User: How does this antibody Fv sit on its target, the LytTR-type domain of the sensory transduction protein LytR from Streptococcus agalactiae serotype V?

Target: LTLTLSDRSVVVKMQDIVAASVEDGELTVSTVQKTYTIRKTLNWFKSRAVAPYFLQIHRNTVINLEMIEEIQPWFNHTLLLIMSNGEKFPVGRSYLKDLNEHLTM

Starting design: VH: EVQLVQSGAEVKKPGASVKVSCKASGYDFWSYLMHWVRQAPGQGLEWIGYILLLLLRPTYRRKFQGRVTMTADTSTSTVYMELSSLRSEDTAVYYCARGLEPGNKGAIGYWGQGTLVTVSS VL: DVQVTQSPSSLSASVGDRVTITCRSSQSFQYSYQKNNLSWYLHKPGKAPQLLIYEVSNRASGVPDRFSGSGSGTDFTLTISSLQPEDFATYYCQQTVRGLFTFGQGTKVEIK

The two are predicted to dock like this:
């Protein structure tokens, strides 16, 4: 996966990606080493980073299922995911069923 | 008011299994972890594992993997811990305990009264 | 597995004394994302354990001001500023790392 930054392009291996999330119109792609921010949408990420270990868990967040370290209760009958790089992502309530199905596989 | 009420004391022989119940009330059962912790005579507290009730998914300390099973009956807000292949060193008071808060996952906030399990010949 | 060691194993003190208990984790913070998820509990014979301190220094609801926690890295301290008759008990620290919970071996506080 090639990410075009403002001053350079970076090649990131898809299996090294921990999560991708959108905040304020910017896509943040994180790995265990670094975080990259680009002006792309979550749909752009989903169309480019096609792999069985990526799962959308919130309207604005895709995570790598293989890099979940811990699953904790969260407010409003949902979950908090703790990723291998220490990042934390709440699960949207409408995404719980799909997450559970992938975790039981 | 949060309450965790456990089943009564049990006496078992080596090699048997025991299933301890923990009935929860006074809070949203689904929104918390339920831990199990034991204390053998003359020993400290020992964490066994927890069950994530929203997904009914347990996590066990490696020492207990293969001998412990944690389940829940959501219709009665009751959690169970079953320990198999009992040995004399499994004699202990077993506690169920709820996590402090959904967003505060490093602490155990509320405890049941404890269930004495005695394993003897 | 993380090991957590308390010191001392027991102590004797009088009502009104300042009591300090230490807790040392075997795991250094090698990863920037790990947190100080360290808690302190009080346990009396015949009663359930009671949470005193969570996340190093936060008092649980209803816990008197005489209880305080501090520390960082691998070294943590519970302080009882003025020991009361109801405070003699066994105290446990507990750390959480990667969803695994580990208790210290306990410190018995006896009143002279």
């Amino acid at each position: 996966l090639t990410l075009t930054l403002s001053d350079r392009s970076v090649v990131v291996k898809m299996q090294d990606i921990v999560a991708a999330s959108v905040e304020d119109g910017e896509l943040t792609v994180s790995t265990v080493q670094k975080t990259y921010t680009i002006r792309k949408t979550l749909n752009w990420f989903k169309s480019r980073a096609v792999a069985p270990y990526f799962l959308q868990i919130h309207r604005n967040t895709v995570i790598n299922l293989e890099m979940i370290e811990e699953i904790q209760p969260w407010f409003n009958h949902t979950l908090l995911l703790i990723m291998s790089n220490g990042e934390k992502f709440p699960v949207g309530r409408s995404y719980l069923k799909d997450l559970n199905e992938h975790l039981t596989m | 008011e949060v309450q965790l009420v456990q089943s009564g004391a049990e006496v078992k022989k080596p090699g048997a299994s025991v299933k301890v119940s923990c009935k929860a009330s006074g809070y949203d059962f689904w929104s918390y972890l339920m831990h199990w912790v034991r204390q053998a005579p003359g020993q400290g507290l020992e964490w066994i594992g927890y069950i994530l009730l929203l997904l009914l998914r347990p996590t066990y300390r490696r020492k207990f993997q293969g001998r412990v099973t944690m389940t829940a009956d959501t219709s009665t807000s009751t959690v169970y811990m079953e320990l198999s292949s009992l040995r004399s060193e499994d004699t202990a008071v077993y506690y169920c305990a709820r996590g402090l808060e959904p967003g505060n996952k490093g602490a155990i906030g509320y405890w049941g009264q404890g269930t004495l399990v005695t394993v003897s010949s | 597995d993380v090991q957590v060691t308390q010191s001392p194993s027991s102590l004797s003190a009088s009502v009104g004394d300042r009591v300090t208990i230490t807790c040392r984790s075997s795991q250094s913070f090698q990863y920037s994302y790990q947190k100080n998820n360290l808690s302190w509990y009080l346990h009396k014979p015949g009663k359930a354990p009671q949470l005193l301190i969570y996340e190093v220094s936060n008092r649980a609801s209803g816990v008197p001001d005489r209880f305080s926690g501090s520390g960082s890295g691998t070294d943590f301290t519970l302080t009882i500023s003025s020991l009361q008759p109801e405070d003699f008990a066994t105290y446990y620290c507990q750390q959480t790392v990667r969803g695994l919970f580990t208790f210290g071996q306990g410190t018995k506080v006896e009143i002279k």

Advisor: All structures and outcomes here come from computation, not experiment. Binder residues are marked HC or LC for the heavy or light chain, each numbered sequentially; unmarked residues are the target's.

In CDR-H2, HC Leu52, Leu54 and Leu55 cover a largely hydrophobic patch of Ile71, Pro73, Thr78, Leu79, Leu96 and Asn100, while HC Arg57 hydrogen-bonds to the Leu103 backbone. In CDR-H1, HC Asp28 bonds to His77 and HC Leu33 meets Pro73. In CDR-H3, HC Pro102 rests against Trp74 and Phe75, and HC Lys105 against Gln72, near Lys88. LC Tyr33 touches Gly86, and LC Arg98 forms a salt bridge with Glu69.

User: Is binding preserved in the LC Q34Y variant?

Advisor: Preserved and improved, by prediction. The glutamine in CDR-L1 has no lasting contact, whereas tyrosine hydrogen-bonds to Glu69. HC Lys105 also no longer sits near the like-charged Lys88, and either change may help. This becomes the running best, the base for the next step.

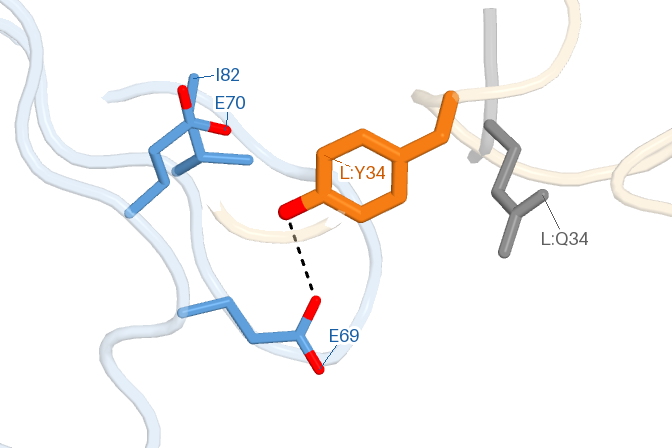
LC Q34Y by Glu69, Glu70 and Ile82, with the old side chain gray, the new one orange and target residues blue. Dashes in these pictures mark polar contacts in a single prediction; the text follows the consensus of the predictions, so the two can differ.

User: If we make HC S31Y, do we lose affinity?

Advisor: No, predicted affinity is kept. The serine in CDR-H1 only grazes Pro73 and His77. Tyrosine lies against His77, but HC Asp28 and HC Leu54 lose their hold on it, which suggests an even trade. The running best stands.

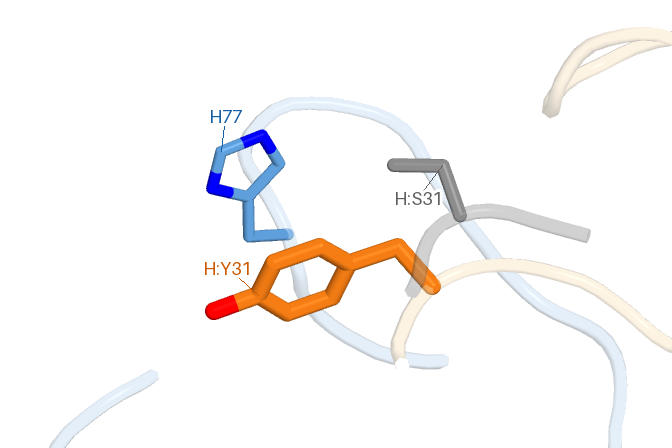
HC S31Y beside His77.

User: Is HC L52V a neutral change for binding?

Advisor: Yes, it is modelled as neutral and isn't carried forward. Leucine spans Ile71, Pro73 and Leu79, while the shorter valine reaches only Pro73. Gains elsewhere, including a hydrogen bond from HC Tyr50 to Gln72, may compensate.

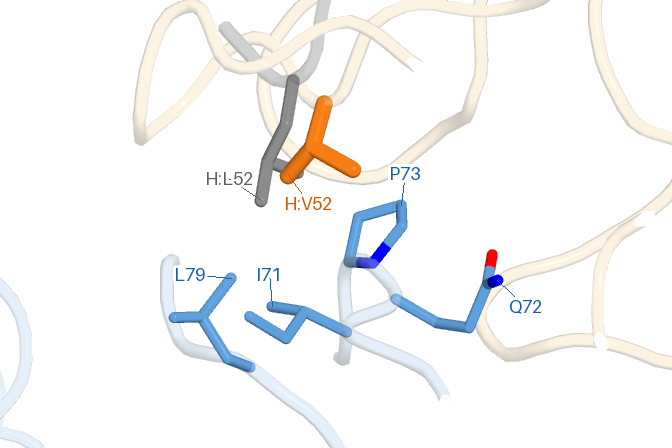
HC L52V with Ile71, Pro73 and Leu79.

User: Explain what LC Y33W does to binding.

Advisor: It probably impairs predicted binding, so tyrosine stays. In the running best, this CDR-L1 tyrosine bonds to Gln72 and leans on Ile82. Tryptophan spreads over Glu69, Ile82 and the Ser84 to Gly86 loop but lacks the Gln72 bond, and LC Arg98 loses its packing against Glu69. The wider coverage seems not to repay those losses.

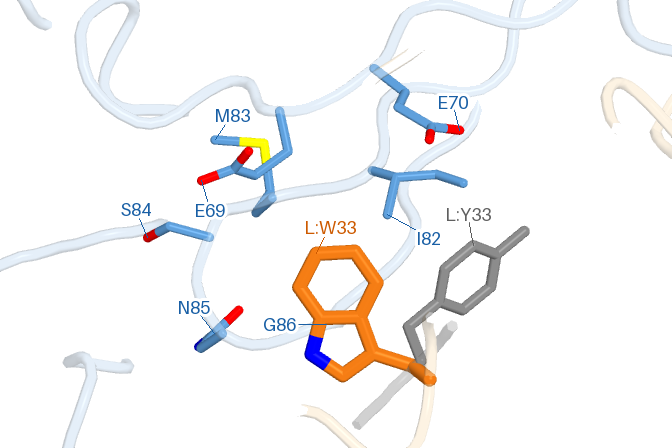
LC Y33W with Glu69, Glu70 and Ile82 through Gly86.

User: Is HC G103L something I'd regret ordering?

Advisor: Probably; predicted binding gets far worse, and the edit is dropped. This CDR-H3 glycine makes a backbone-to-backbone hydrogen bond with Pro73. With leucine, the binder cannot be placed reliably, so its contacts are unknown. Such a close approach may need glycine's small size or flexibility.

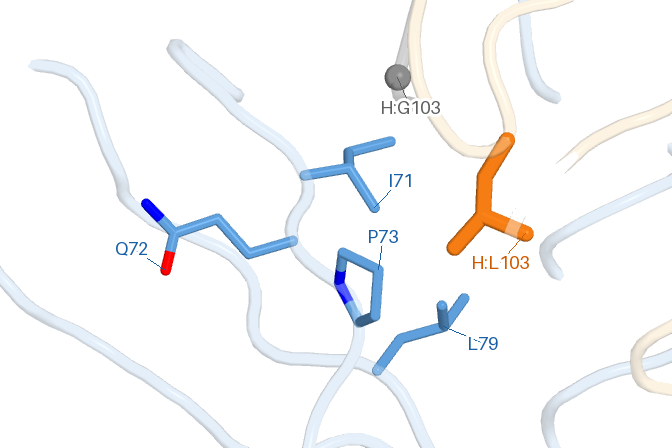
HC G103L near Gln72 and Pro73, with the old binder laid onto the new pose.

User: Is binding preserved with HC W30N, HC L52W and LC R98N together?

Advisor: No, it's predicted to be greatly reduced, and none is kept. Beforehand, HC Trp30 has no stable contact, HC Leu52 sits on the hydrophobic patch and LC Arg98 pairs with Glu69. No trustworthy pose emerges afterwards. Crowding at the patch and loss of the charge pair are plausible causes, but no edit can be singled out.

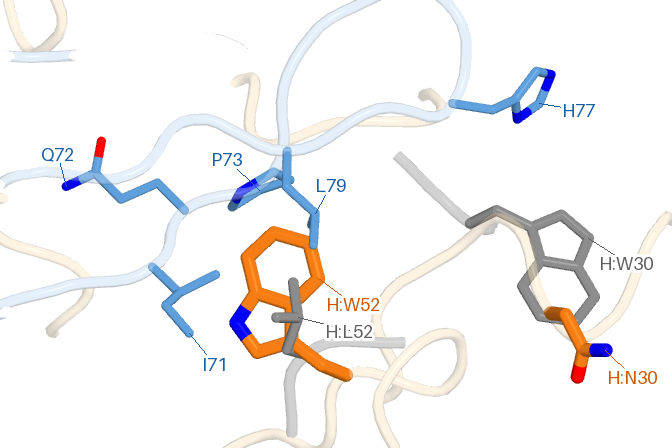
HC L52W and W30N with Ile71, Pro73, His77 and Leu79.

User: If we make HC K105Y, do we lose affinity?

Advisor: No, computed affinity holds level. The lysine has no settled partner in the running best. Tyrosine bonds to Glu70 and lies against it and Gln72, but HC Leu52 lets go of Ile71 and HC Pro102 of Trp74, perhaps cancelling the gain. The edit is set aside.

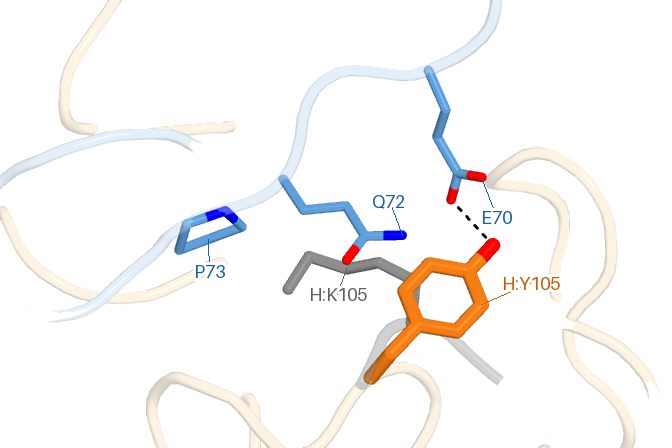
HC K105Y with Glu70, Gln72 and Pro73.

User: Is HC S31D neutral as far as binding goes?

Advisor: No, it's predicted to be beneficial and joins the running best. Where serine hardly reaches the target, aspartate nestles against Phe75 and His77 and hydrogen-bonds to the backbone of Asn76 and His77. HC Trp30 also settles against His77. A carboxylate suits a loop's backbone NH groups, which may explain why aspartate helps where tyrosine doesn't.

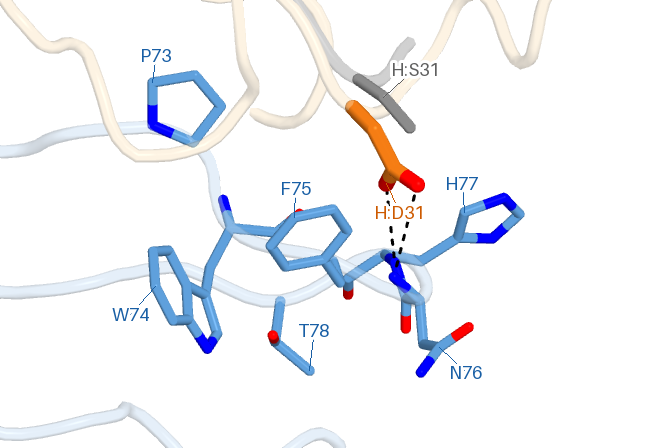
HC S31D beside the stretch from Pro73 to Thr78.

User: Explain what LC Y34S does to binding.

Advisor: It impairs modelled binding, so tyrosine is retained. That tyrosine now bonds to Glu70, and serine, presumably too short, finds no regular partner. New bonds from HC Arg57 to Asn100 and Leu103 apparently don't make up the difference.

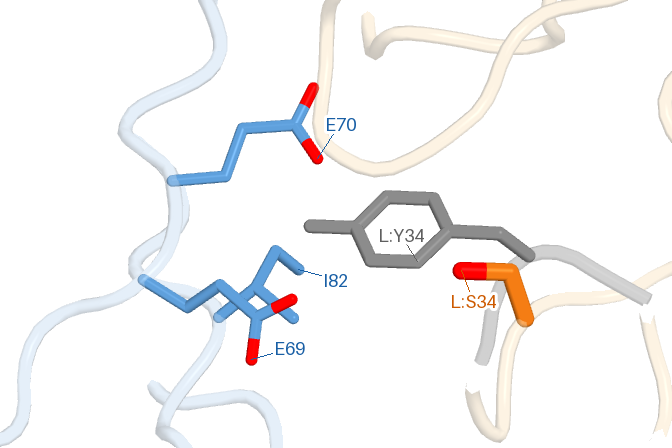
LC Y34S with Glu69, Glu70 and Ile82.

User: Would I regret ordering HC N104K?

Advisor: Not really; expected binding is unchanged, as is the running best. Neither residue at this CDR-H3 position holds on to the target. Elsewhere, HC Arg57 gains a bond to the Leu103 backbone while HC Asp31 and LC Tyr34 lose contacts, with no clear net effect.

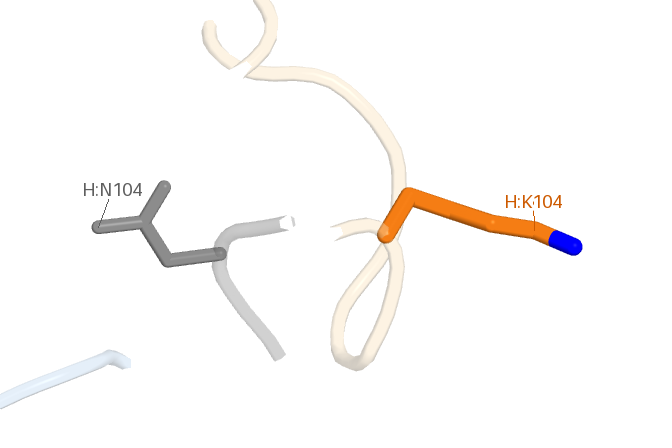
HC N104K, with the old binder laid onto the new pose and no target residue close enough to draw.

User: Is binding preserved in the LC R98Y variant?

Advisor: Yes, essentially preserved in the prediction, though the edit isn't adopted. This CDR-L3 arginine currently rests on Glu69 without a salt bridge, and tyrosine does likewise. The positive charge therefore looks dispensable here.

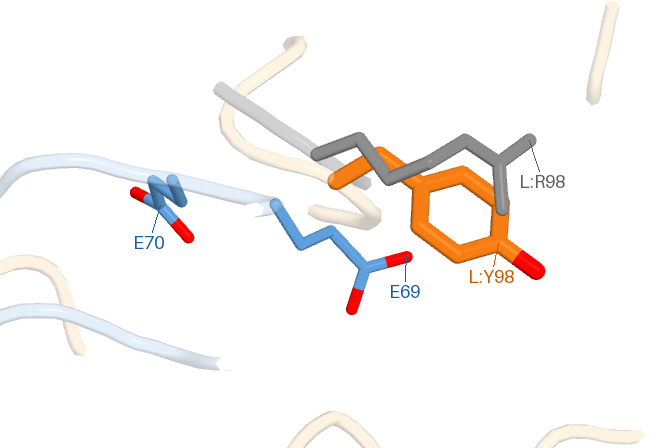
LC R98Y beside Glu69 and Glu70.

User: If we make HC P102M, do we lose affinity?

Advisor: Yes, predicted affinity falls, so proline remains. It touches both Trp74 and Phe75, while methionine keeps only Phe75. HC Asp31 also loses its bonds to the Asn76 and His77 backbone. Proline's rigid ring may both fit the aromatic pair and steady the surrounding interface.

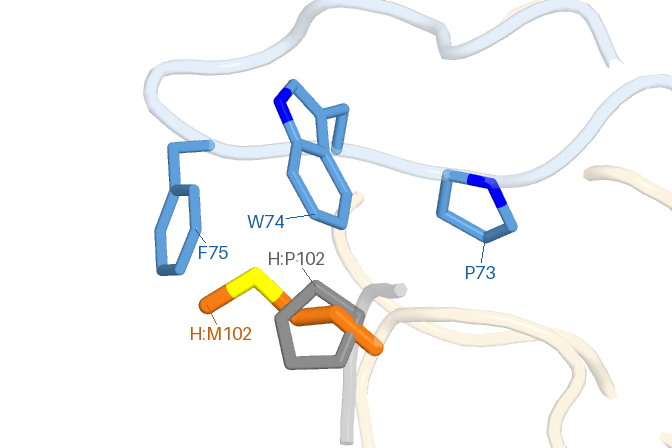
HC P102M with Pro73, Trp74 and Phe75.

User: Is combining HC W30L, HC Y32S and LC Y34G neutral?

Advisor: Yes, neutral as computed, and the running best stands. In CDR-H1, leucine takes over tryptophan's contact with His77, and serine skims Pro73 as tyrosine does. Glycine gives up the LC Tyr34 bond to Glu70. Since serine there is detrimental alone, the HC edits may be offsetting a loss, but this step can't separate them.

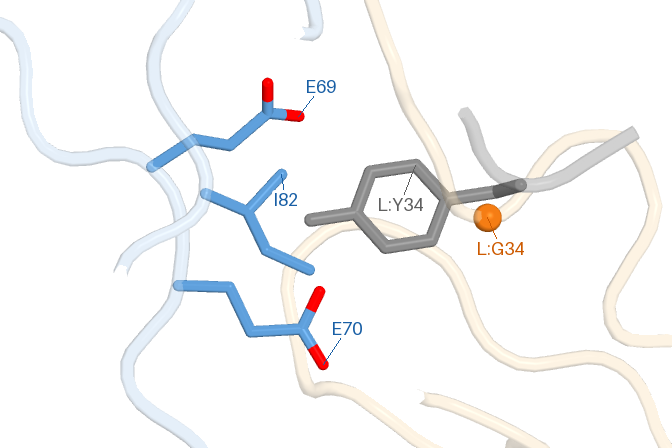
LC Y34G with Glu69, Glu70 and Ile82.

User: Explain what HC N104I does to binding.

Advisor: It leaves predicted binding unchanged and isn't kept. Isoleucine, like asparagine and lysine, makes no persistent contact, so the target seems largely indifferent to this side chain.

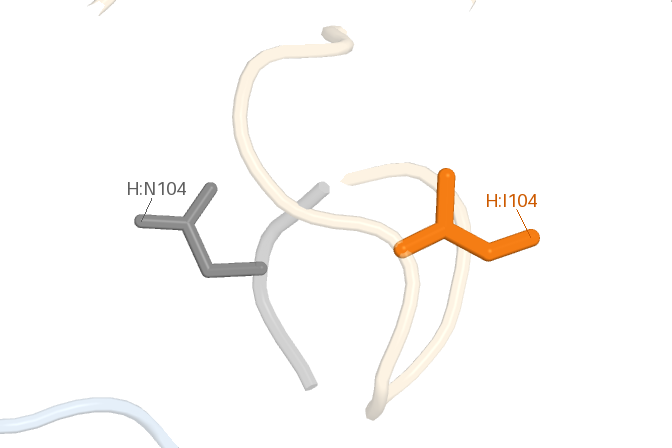
HC N104I, with the old binder overlaid on the new pose and no target residue within drawing range.

User: Would I regret ordering HC W30L and HC Y32S with LC Y33N?

Advisor: Not really; modelled binding is about the same, and the running best holds. The HC positions again keep their contact with His77 and light touch on Pro73. The LC asparagine exchanges tyrosine's Gln72 bond and Ile82 packing for a bond to the Gly86 backbone, possibly a partial substitute.

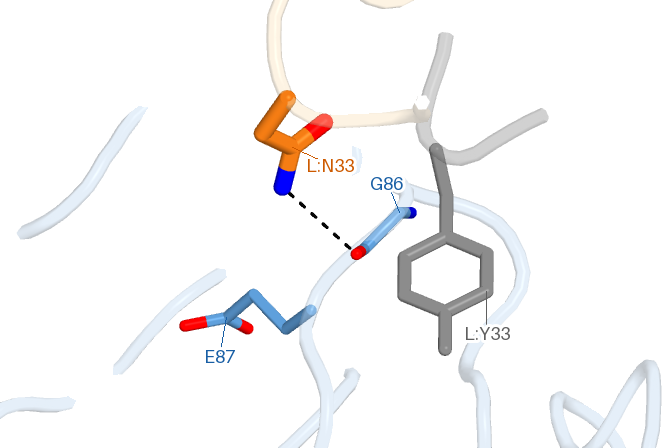
LC Y33N near Gly86 and Glu87, with the old binder laid onto the new pose.

User: Is binding preserved with HC W30L, HC Y32S and HC K105A?

Advisor: Preserved and slightly improved, by prediction, so all three enter the running best. The two CDR-H1 positions keep their contacts, and alanine tucks against Gln72 where lysine has no firm partner. LC Arg98 regains its Glu69 salt bridge, while LC Tyr34 loses its Glu70 bond. Removing a long, charged side chain may help, but the gain belongs to the set.

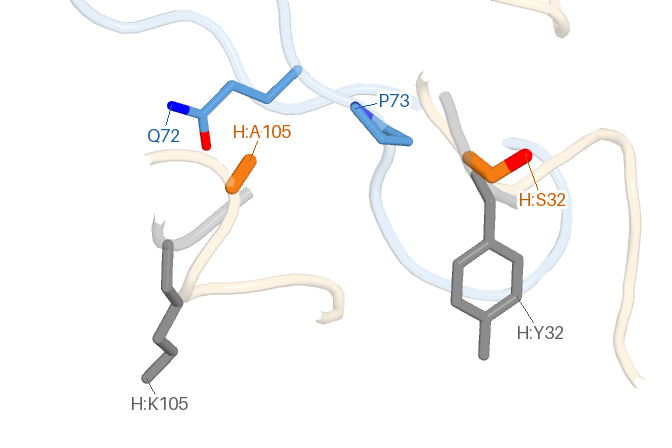
HC K105A and Y32S with Gln72 and Pro73.

User: If we make HC G106H, do we lose affinity?

Advisor: No, expected affinity is kept, without a gain to carry forward. This CDR-H3 glycine has no stable contact, while histidine bonds to Glu70 and Gln72 and touches Ile82. However, LC Tyr33 loses its own Gln72 bond and HC Leu54 leaves Leu96, so contacts seem mainly to be redistributed.

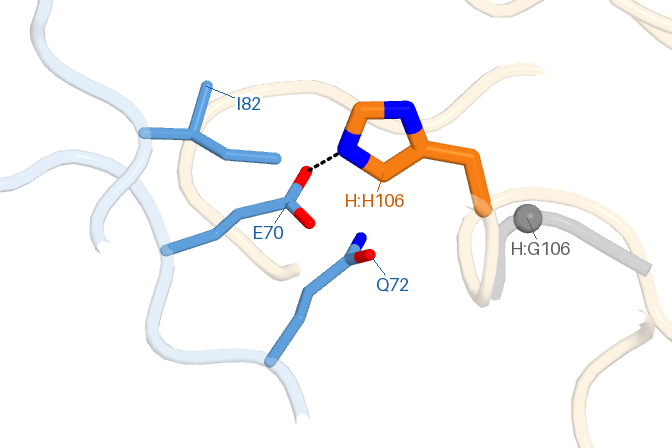
HC G106H with Glu70, Gln72 and Ile82.

User: Are HC L54N, HC P102F and HC G103W together a neutral change?

Advisor: No, they're predicted to be severely detrimental and are discarded. In the running best, HC Leu54 lies against His77, Thr78, Leu79 and Leu96, HC Pro102 meets the aromatic pair, and HC Gly103 brushes Trp74. The variant has no dependable pose. Lost hydrophobic packing and a crowded CDR-H3 could each contribute.

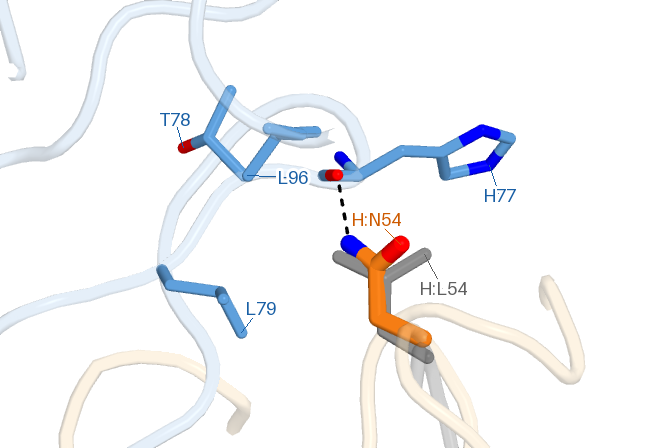
HC L54N with His77, Thr78, Leu79 and Leu96.

User: Which design ranks highest overall?

Advisor: The one carrying LC Q34Y and HC W30L, S31D, Y32S and K105A. Its predicted binding is far better than the start's, and its interface is confidently modelled.

Final design: VH: EVQLVQSGAEVKKPGASVKVSCKASGYDFLDSLMHWVRQAPGQGLEWIGYILLLLLRPTYRRKFQGRVTMTADTSTSTVYMELSSLRSEDTAVYYCARGLEPGNAGAIGYWGQGTLVTVSS VL: DVQVTQSPSSLSASVGDRVTITCRSSQSFQYSYYKNNLSWYLHKPGKAPQLLIYEVSNRASGVPDRFSGSGSGTDFTLTISSLQPEDFATYYCQQTVRGLFTFGQGTKVEIK

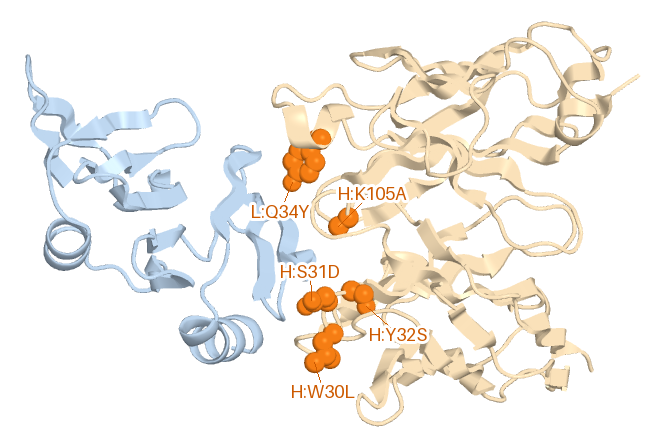
The whole final complex, with the target pale blue, the binder pale orange and side chains that differ from the start as orange spheres.

User: What does this target want from a binder?

Advisor: The predictions favor a hydrophobic center with polar contacts on either side. HC Leu52, Leu54 and Leu55 cover the patch around Leu79, with valine tolerated at HC 52. HC Pro102 fits Trp74 and Phe75, with glycine preferred beside it at HC 103.

On one side, they favor aspartate at HC 31 for the backbone of Asn76 and His77. On the other, they favor tyrosine at LC 34 to reach Glu69 or Glu70, with LC Tyr33 bonding to Gln72. Smaller residues at HC 30, 32 and 105 help slightly as a group, while HC 104 and LC 98 tolerate the single edits tried.

They disfavor bulk at HC 103, methionine at HC 102, serine at LC 34 and probably tryptophan at LC 33. Larger side chains at HC 31, 105 or 106 that add contacts while others are lost bring no predicted benefit.